Minibinder design against Hsp20 from Bacillaceae

The target is Hsp20, a small heat shock protein from Bacillaceae. Its site combines a helical stretch rich in hydrophobic side chains with nearby loops and strands. The structures and effects described here come from computational prediction, with no measurement of binding behind them.

Target sequence: MMNQDNKKNSLQPFRERPFGDILQSIDSFFQDAVKHLKAPRFIPIYQYETEQEYIVEAELPGVNKEQLTLDIYHNYIKISILSEEIIREENDKEQIVKQSSRFERSERVVELPFAVNESEVKAKLQDGLLKIRIPNKRKKIKID

Starting binder, 64 residues: SREEEVREVEAWRRVFLSRLREYEGPRDQAIAEGGGMEEYVRILDEAIEMVEAQIREMDEFLAQ

Predicted complex (target, then binder):
Amino acid sequence: MMNQDNKKNSLQPFRERPFGDILQSIDSFFQDAVKHLKAPRFIPIYQYETEQEYIVEAELPGVNKEQLTLDIYHNYIKISILSEEIIREENDKEQIVKQSSRFERSERVVELPFAVNESEVKAKLQDGLLKIRIPNKRKKIKID
Amino acid sequence: SREEEVREVEAWRRVFLSRLREYEGPRDQAIAEGGGMEEYVRILDEAIEMVEAQIREMDEFLAQ
């Protein structure tokens, strides 16, 4: 059963929604609204949690693993993408006479609601989506 | 408990503040570039307002 409604808490109804879902809705609004504009884009980042995991997703269409670097520092994940842009110059006969490369680094720093050790992080890039899974530390109160 | 809820809201408030800065950077750059970016800036302003509205709700909760 796909039910996001856990229980009614004592907070206002706006607090029943996971904060990650709210943030994702805002990000999705932005990405959809600018989809057809010729304008600068940034890496779409979505953050949400389940009882078991905190999840960070980054949309990276056309990016392969060799371009991707993940760094963990306290409660931050830095996502770095190194891109190569090839510049070609042509002569009057439409022949390529010079080819050079320009490297661009795109970075997003994602703040997490808790500190993370690198050993706890699982990351997978598949079909243009980077999915980072981390054990959810906020709800672990065990009473045996 | 209220204490656990406060910690959660404070943690997420930092996340929302970080995202706010991520929207503000491109907006400021687009304004500096001048004409041709008006719709992009408008959309960024809308996203910024949505983030700020949620932060205000978090602040109201924390002030209780």
């Amino acid at each position: 059963m796909m039910n996001q409604d856990n229980k009614k808490n004592s907070l206002q109804p706006f607090r029943e929604r996971p904060f990650g879902d709210i943030l994702q809705s805002i990000d999705s609004f932005f990405q959809d609204a600018v989809k057809h504009l010729k304008a600068p884009r940034f890496i779409p980042i979505y953050q949400y949690e389940t009882e078991q995991e905190y999840i960070v997703e980054a949309e990276l269409p056309g990016v392969n693993k060799e371009q991707l670097t993940l760094d963990i520092y306290h409660n931050y994940i830095k996502i770095s993408i190194l891109s190569e842009e090839i510049i070609r110059e042509e002569n009057d006969k439409e022949q390529i006479v010079k080819q050079s490369s320009r490297f661009e680094r795109s970075e997003r720093v994602v703040e997490l609601p808790f500190a993370v050790n690198e050993s706890e992080v699982k990351a997978k890039l598949q079909d243009g989506l980077l999915k980072i899974r981390i054990p959810n530390k906020r709800k672990k109160i065990k009473i045996d | 408990s209220r204490e656990e809820e406060v910690r959660e809201v404070e943690a997420w408030r930092r996340v929302f503040l970080s995202r706010l800065r991520e929207y503000e950077g491109p907006r400021d750059q687009a304004i500096a570039e001048g004409g041709g970016m008006e719709e992009y800036v408008r959309i960024l302003d809308e996203a910024i307002e949505m983030v700020e509205a949620q932060i205000r709700e978090m602040d109201e909760f924390l002030a209780q």

The binder begins with two helices against the target. Helix 1 covers target F19 and L23 and forms salt bridges that include binder R19 to target D27 and binder E22 to target R108. Helix 2 lies along target I26, F29, F30 and V34. All mutations are in the binder, and each mutant is compared with the parent sequence, the best design up to that point.

E5F+A11I+M50F is computed to be neutral. Binder F5 packs against target F14, R15 and F19, where the glutamate only grazed R15. Binder I11 still meets target P113, and binder F50 keeps the methionine's partners, target I26 and F29. The extra hydrophobic bulk fits but brings no net benefit.

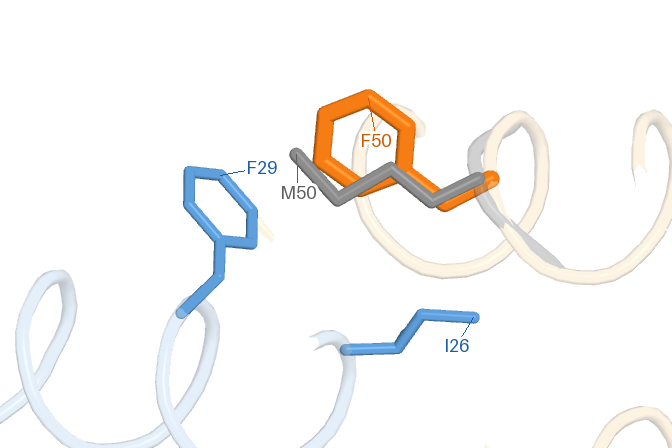
M50F beside target I26 and F29, with the old side chain in gray, the new one in orange and target residues in blue. Throughout, dashed lines are the polar contacts of just the one model drawn; the text counts only contacts that most of the models share.

E46D makes no appreciable predicted difference. The shorter acid still rests on target F29, although binder R19 loses its contact with target I45.

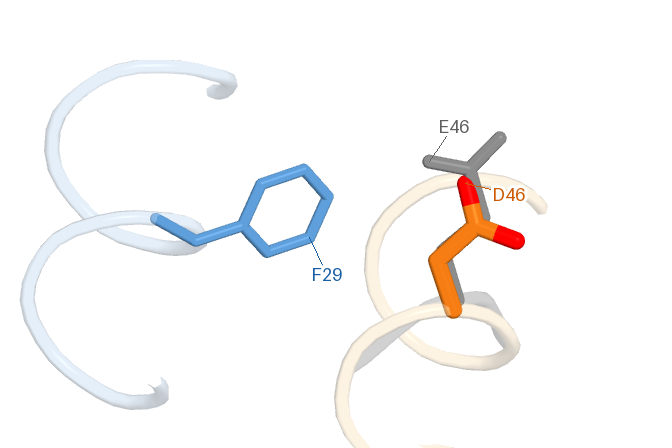
E46D next to target F29.

For E5K, the prediction is again level with the parent sequence. A glancing contact with target R15 becomes one with target F19, so this position is probably too peripheral for the charge reversal to matter.

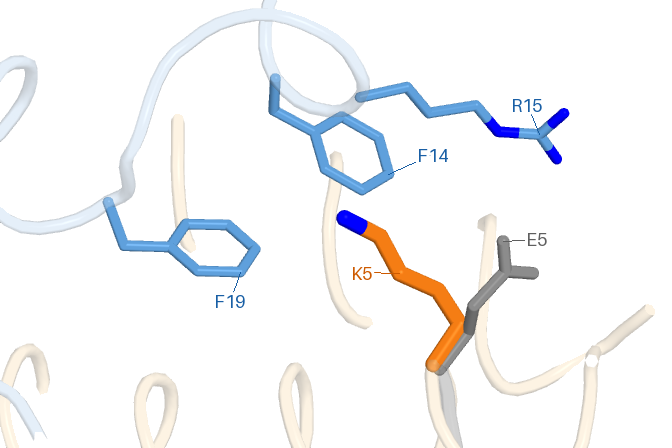
E5K near target F14, R15 and F19, with the old binder overlaid on the new pose.

F16M+R19Y+E22W is computed to be unfavorable, and the mutant cannot be placed reliably on the target. In the parent sequence, binder F16 packs on target I22 and L23, binder R19 pairs with target D27 and hydrogen-bonds to target I45 and Q47, and binder E22 pairs with target R108. Removing an aromatic contact and both charges may explain the loss, but the mutations cannot be judged separately.

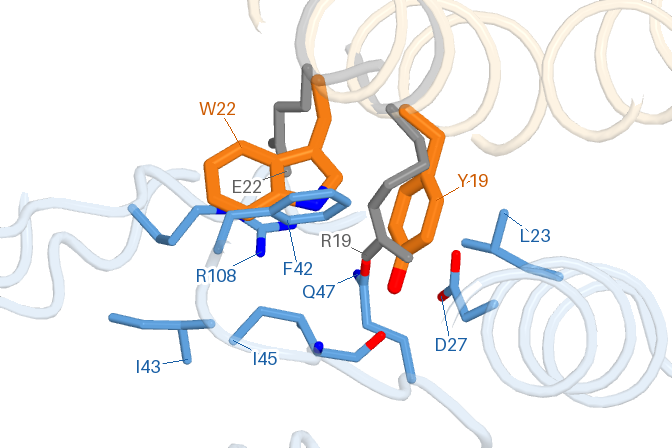
R19Y and E22W overlaid on the earlier pose, with target residues including L23, D27 and R108.

I43V leaves the prediction essentially unchanged. Valine reaches the same target residues as isoleucine, F29, F30, A33 and V34, so the smaller branched side chain seems sufficient for this patch.

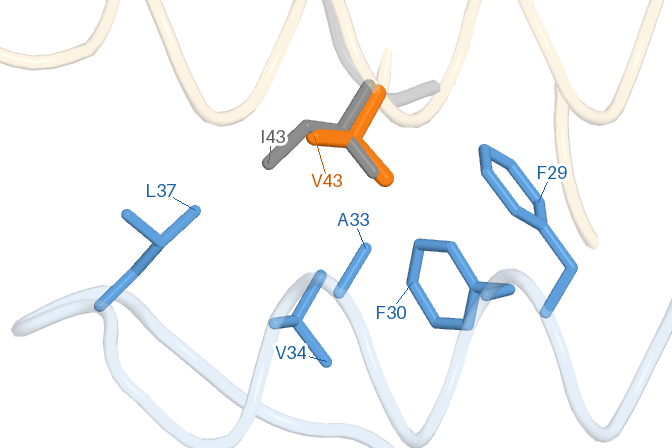
I43V among target F29, F30, A33, V34 and L37.

A11L also comes out neutral. Leucine keeps the contact with target P113 and extends to target R138, while binder R21 gains a salt bridge to target E111. These additions do not displace the starting design as the parent sequence.

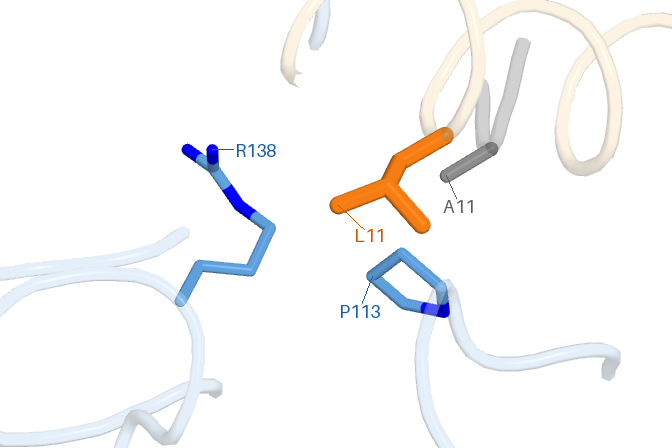
A11L beside target P113 and R138.

E22Y+L44T gives a predicted gain and becomes the parent sequence. Binder position 22 gives up its salt bridge to target R108, and the tyrosine has no consistent partner in this model. Binder T44 touches target F30, as the leucine did. The binder shifts, bringing its Q29 against target P40 and F42 and its A30 against target P40, while contacts from binder E8, A11 and W12 are lost. The benefit may lie in this repositioning, and neither mutation alone can be credited.

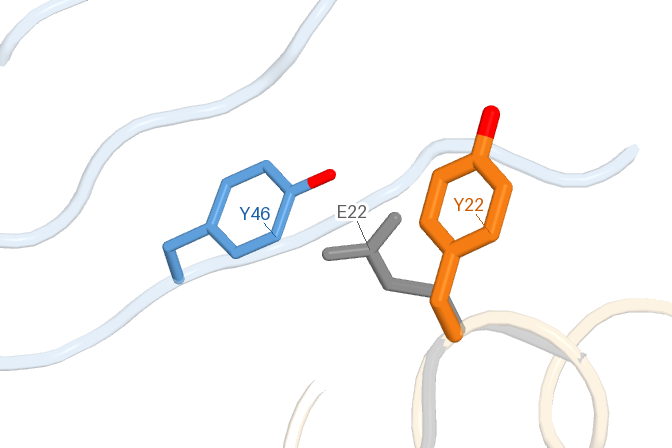
E22Y near target Y46, with the old binder overlaid on the new pose.

M50F+Q64F is computed to be neither favorable nor unfavorable. Phenylalanine at binder position 50 again takes over the contacts with target I26 and F29. At the binder's end, Q64 only brushed target L11, and F64 finds no lasting partner.

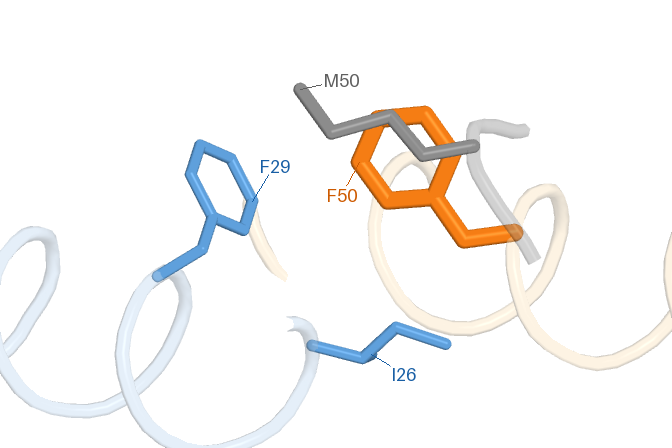
M50F against target I26 and F29.

E5D+R19K+E57I has little predicted effect. Binder K19 preserves the arginine's packing on target L23 and its salt bridge to target D27, suggesting that either long, positive side chain serves in this pose. Binder D5 settles against target L11, and binder position 57 trades a salt bridge with target R17 for a faint contact with target F14.

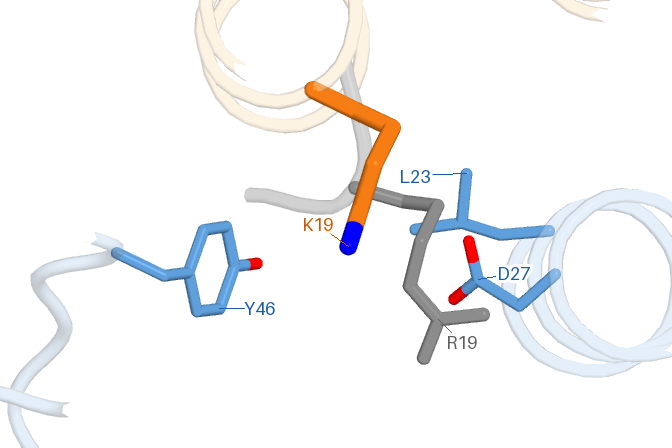
R19K with target L23, D27 and Y46.

P26A is computed to be favorable and is carried forward. Alanine packs on target F42 just as proline did, and the contacts change elsewhere. Binder W12 reaches target D127, while binder R19 gains packing on target P61 and a hydrogen bond to the target D127 backbone. Binder Q29 and A30 leave target P40, and binder E33 loses a hydrogen bond to the target R41 backbone. Proline cannot donate a backbone hydrogen bond, so replacing it may let helix 1 adopt a shape that suits the site better.

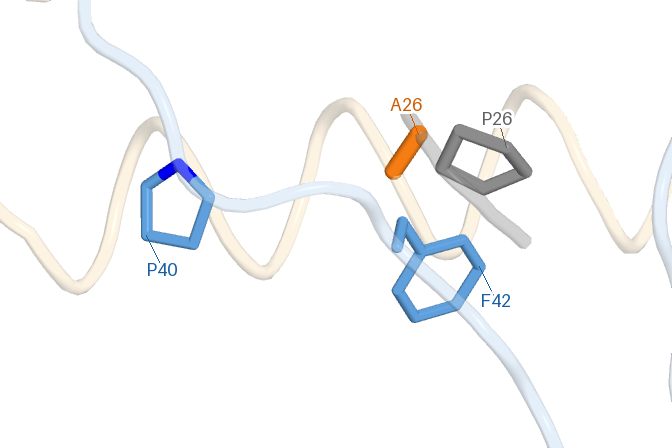
P26A beside target P40 and F42.

With A11R+W12M+A47S the result is a predicted gain, and this mutant becomes the parent sequence. Binder R11 forms a salt bridge to target D127, where alanine had no stable contact, and binder V15 now packs on that aspartate too. Binder M12 retains target F19 but gives up the tryptophan's contacts with target G20 and D127. Binder S47 only skims target I26, F29 and F30, whereas alanine packed on F30, and binder F16 loses target I22. The new charge pair is a plausible source of the gain, though it is not tested alone.

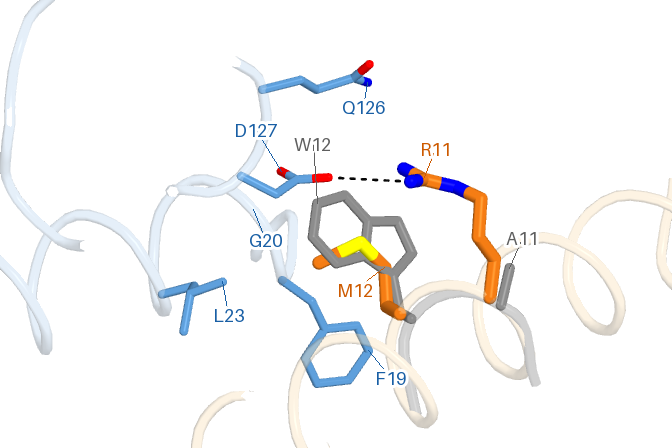
W12M and A11R with target F19, G20, L23, Q126 and D127.

Q29E+S47D produces a large predicted loss, with no dependable pose. In the parent sequence, binder Q29 lies on target F42 and binder S47 borders target I26, F29 and F30. Both mutations would put a negative charge beside hydrophobic side chains, where shedding water is costly, and either or both could be responsible.

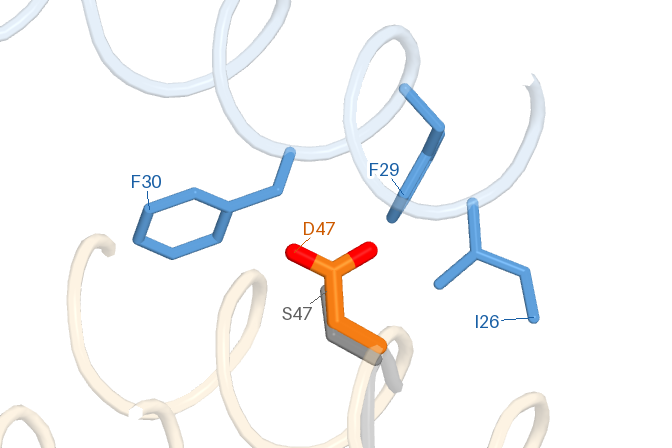
S47D overlaid on the earlier pose, near target I26, F29 and F30.

E5V+M12V is computed to be unfavorable. Binder V5 gains packing on target F14 and R15, binder V12 still touches target F19, and binder Q54 adds a hydrogen bond to target R17. The contacts do not explain the loss, although valine's poor helix propensity may contribute.

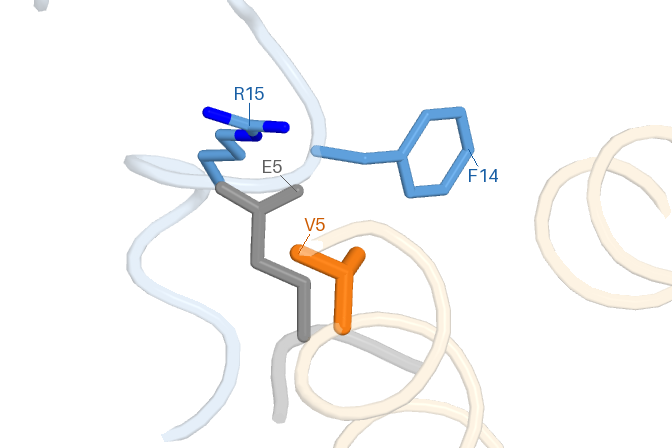
E5V beside target F14 and R15.

For F16W+R19M+S47L, the predicted loss is large and the binder's placement becomes uncertain. Methionine cannot replace binder R19's salt bridge to target D27 or its hydrogen bond to the target D127 backbone. Tryptophan may crowd target F19 and L23, where binder F16 sat, and leucine may be too bulky for the space around binder S47. Their individual shares are unknown.

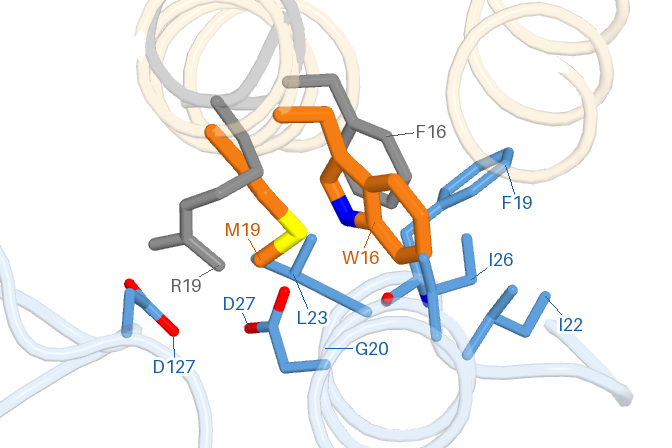
R19M and F16W overlaid on the earlier pose, with target residues including F19, L23, D27 and D127.

S18Q+Y22E+M58L is computed to be strongly unfavorable. In the current parent sequence, binder Y22 hydrogen-bonds to the target F42 backbone and packs against target F42, P44, E59 and P61. Glutamate abandons these for the old salt bridge to target R108. The binder shifts, its R11 and V15 lose target D127, and its R19 loses target P61. The other changes look smaller, as binder Q18 drops a marginal contact with target E59 and binder L58 stays on target F19.

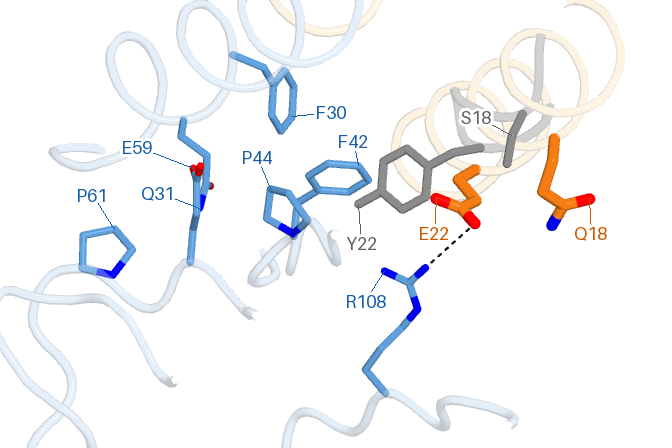
Y22E and S18Q with target residues including F42, P44, E59, P61 and R108.

Y22A on its own brings a large predicted loss. Alanine touches only target Q47, and the binder again shifts and loses the same contacts with target D127 and P61. New contacts, including a salt bridge from binder E57 to target R15, do not compensate. This single mutation supports the inference that the tyrosine holds helix 1 in place, with a ring for packing and a hydroxyl for hydrogen bonding that neither alanine nor glutamate reproduces.

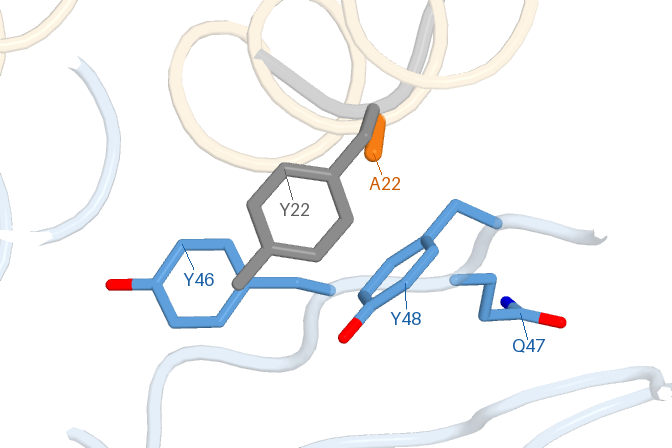
Y22A near target Y46, Q47 and Y48, with the old binder overlaid on the new pose.

The best design overall carries A11R+W12M+E22Y+P26A+L44T+A47S. It is computed to be far more favorable than the starting design, and its interface is predicted with confidence.

Final binder: SREEEVREVERMRRVFLSRLRYYEGARDQAIAEGGGMEEYVRITDESIEMVEAQIREMDEFLAQ

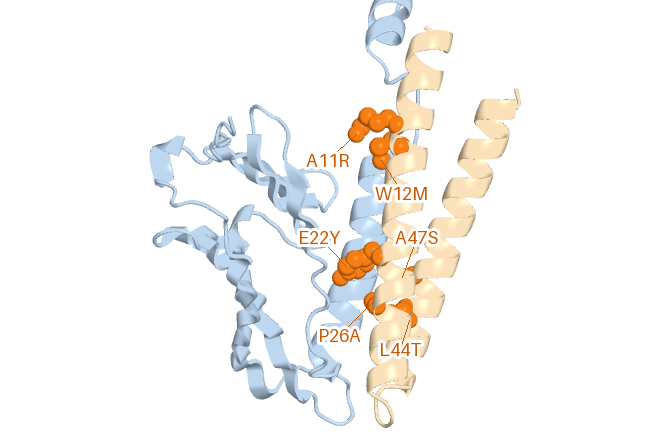
The final complex, with the target in pale blue, the binder in pale orange and side chains that differ from the start as orange spheres.

For this target, the predictions favor tyrosine at binder position 22, against target F42, P44, E59 and P61, and alanine over proline at binder position 26. They also favor a long positive side chain at binder position 19 for target D27 and, with less direct evidence, arginine at binder position 11 for target D127. Binder M12, F16 and M58 cover target F19, while binder Y23, Y40, I43, M50 and V51 cover the hydrophobic face formed by target I26, F29, F30 and V34. Valine at binder position 43 and phenylalanine at 50 are tolerated in earlier parent sequences.

The clearest thing to avoid is replacing binder Y22 with a small or acidic residue. Mutants with several changes also argue, less specifically, against acids at binder positions 29 and 47, bulk at 47, valines at 5 and 12 together, and changing binder F16 while removing the charge at 19. Extra contacts at the edge of the site do not by themselves improve predicted binding.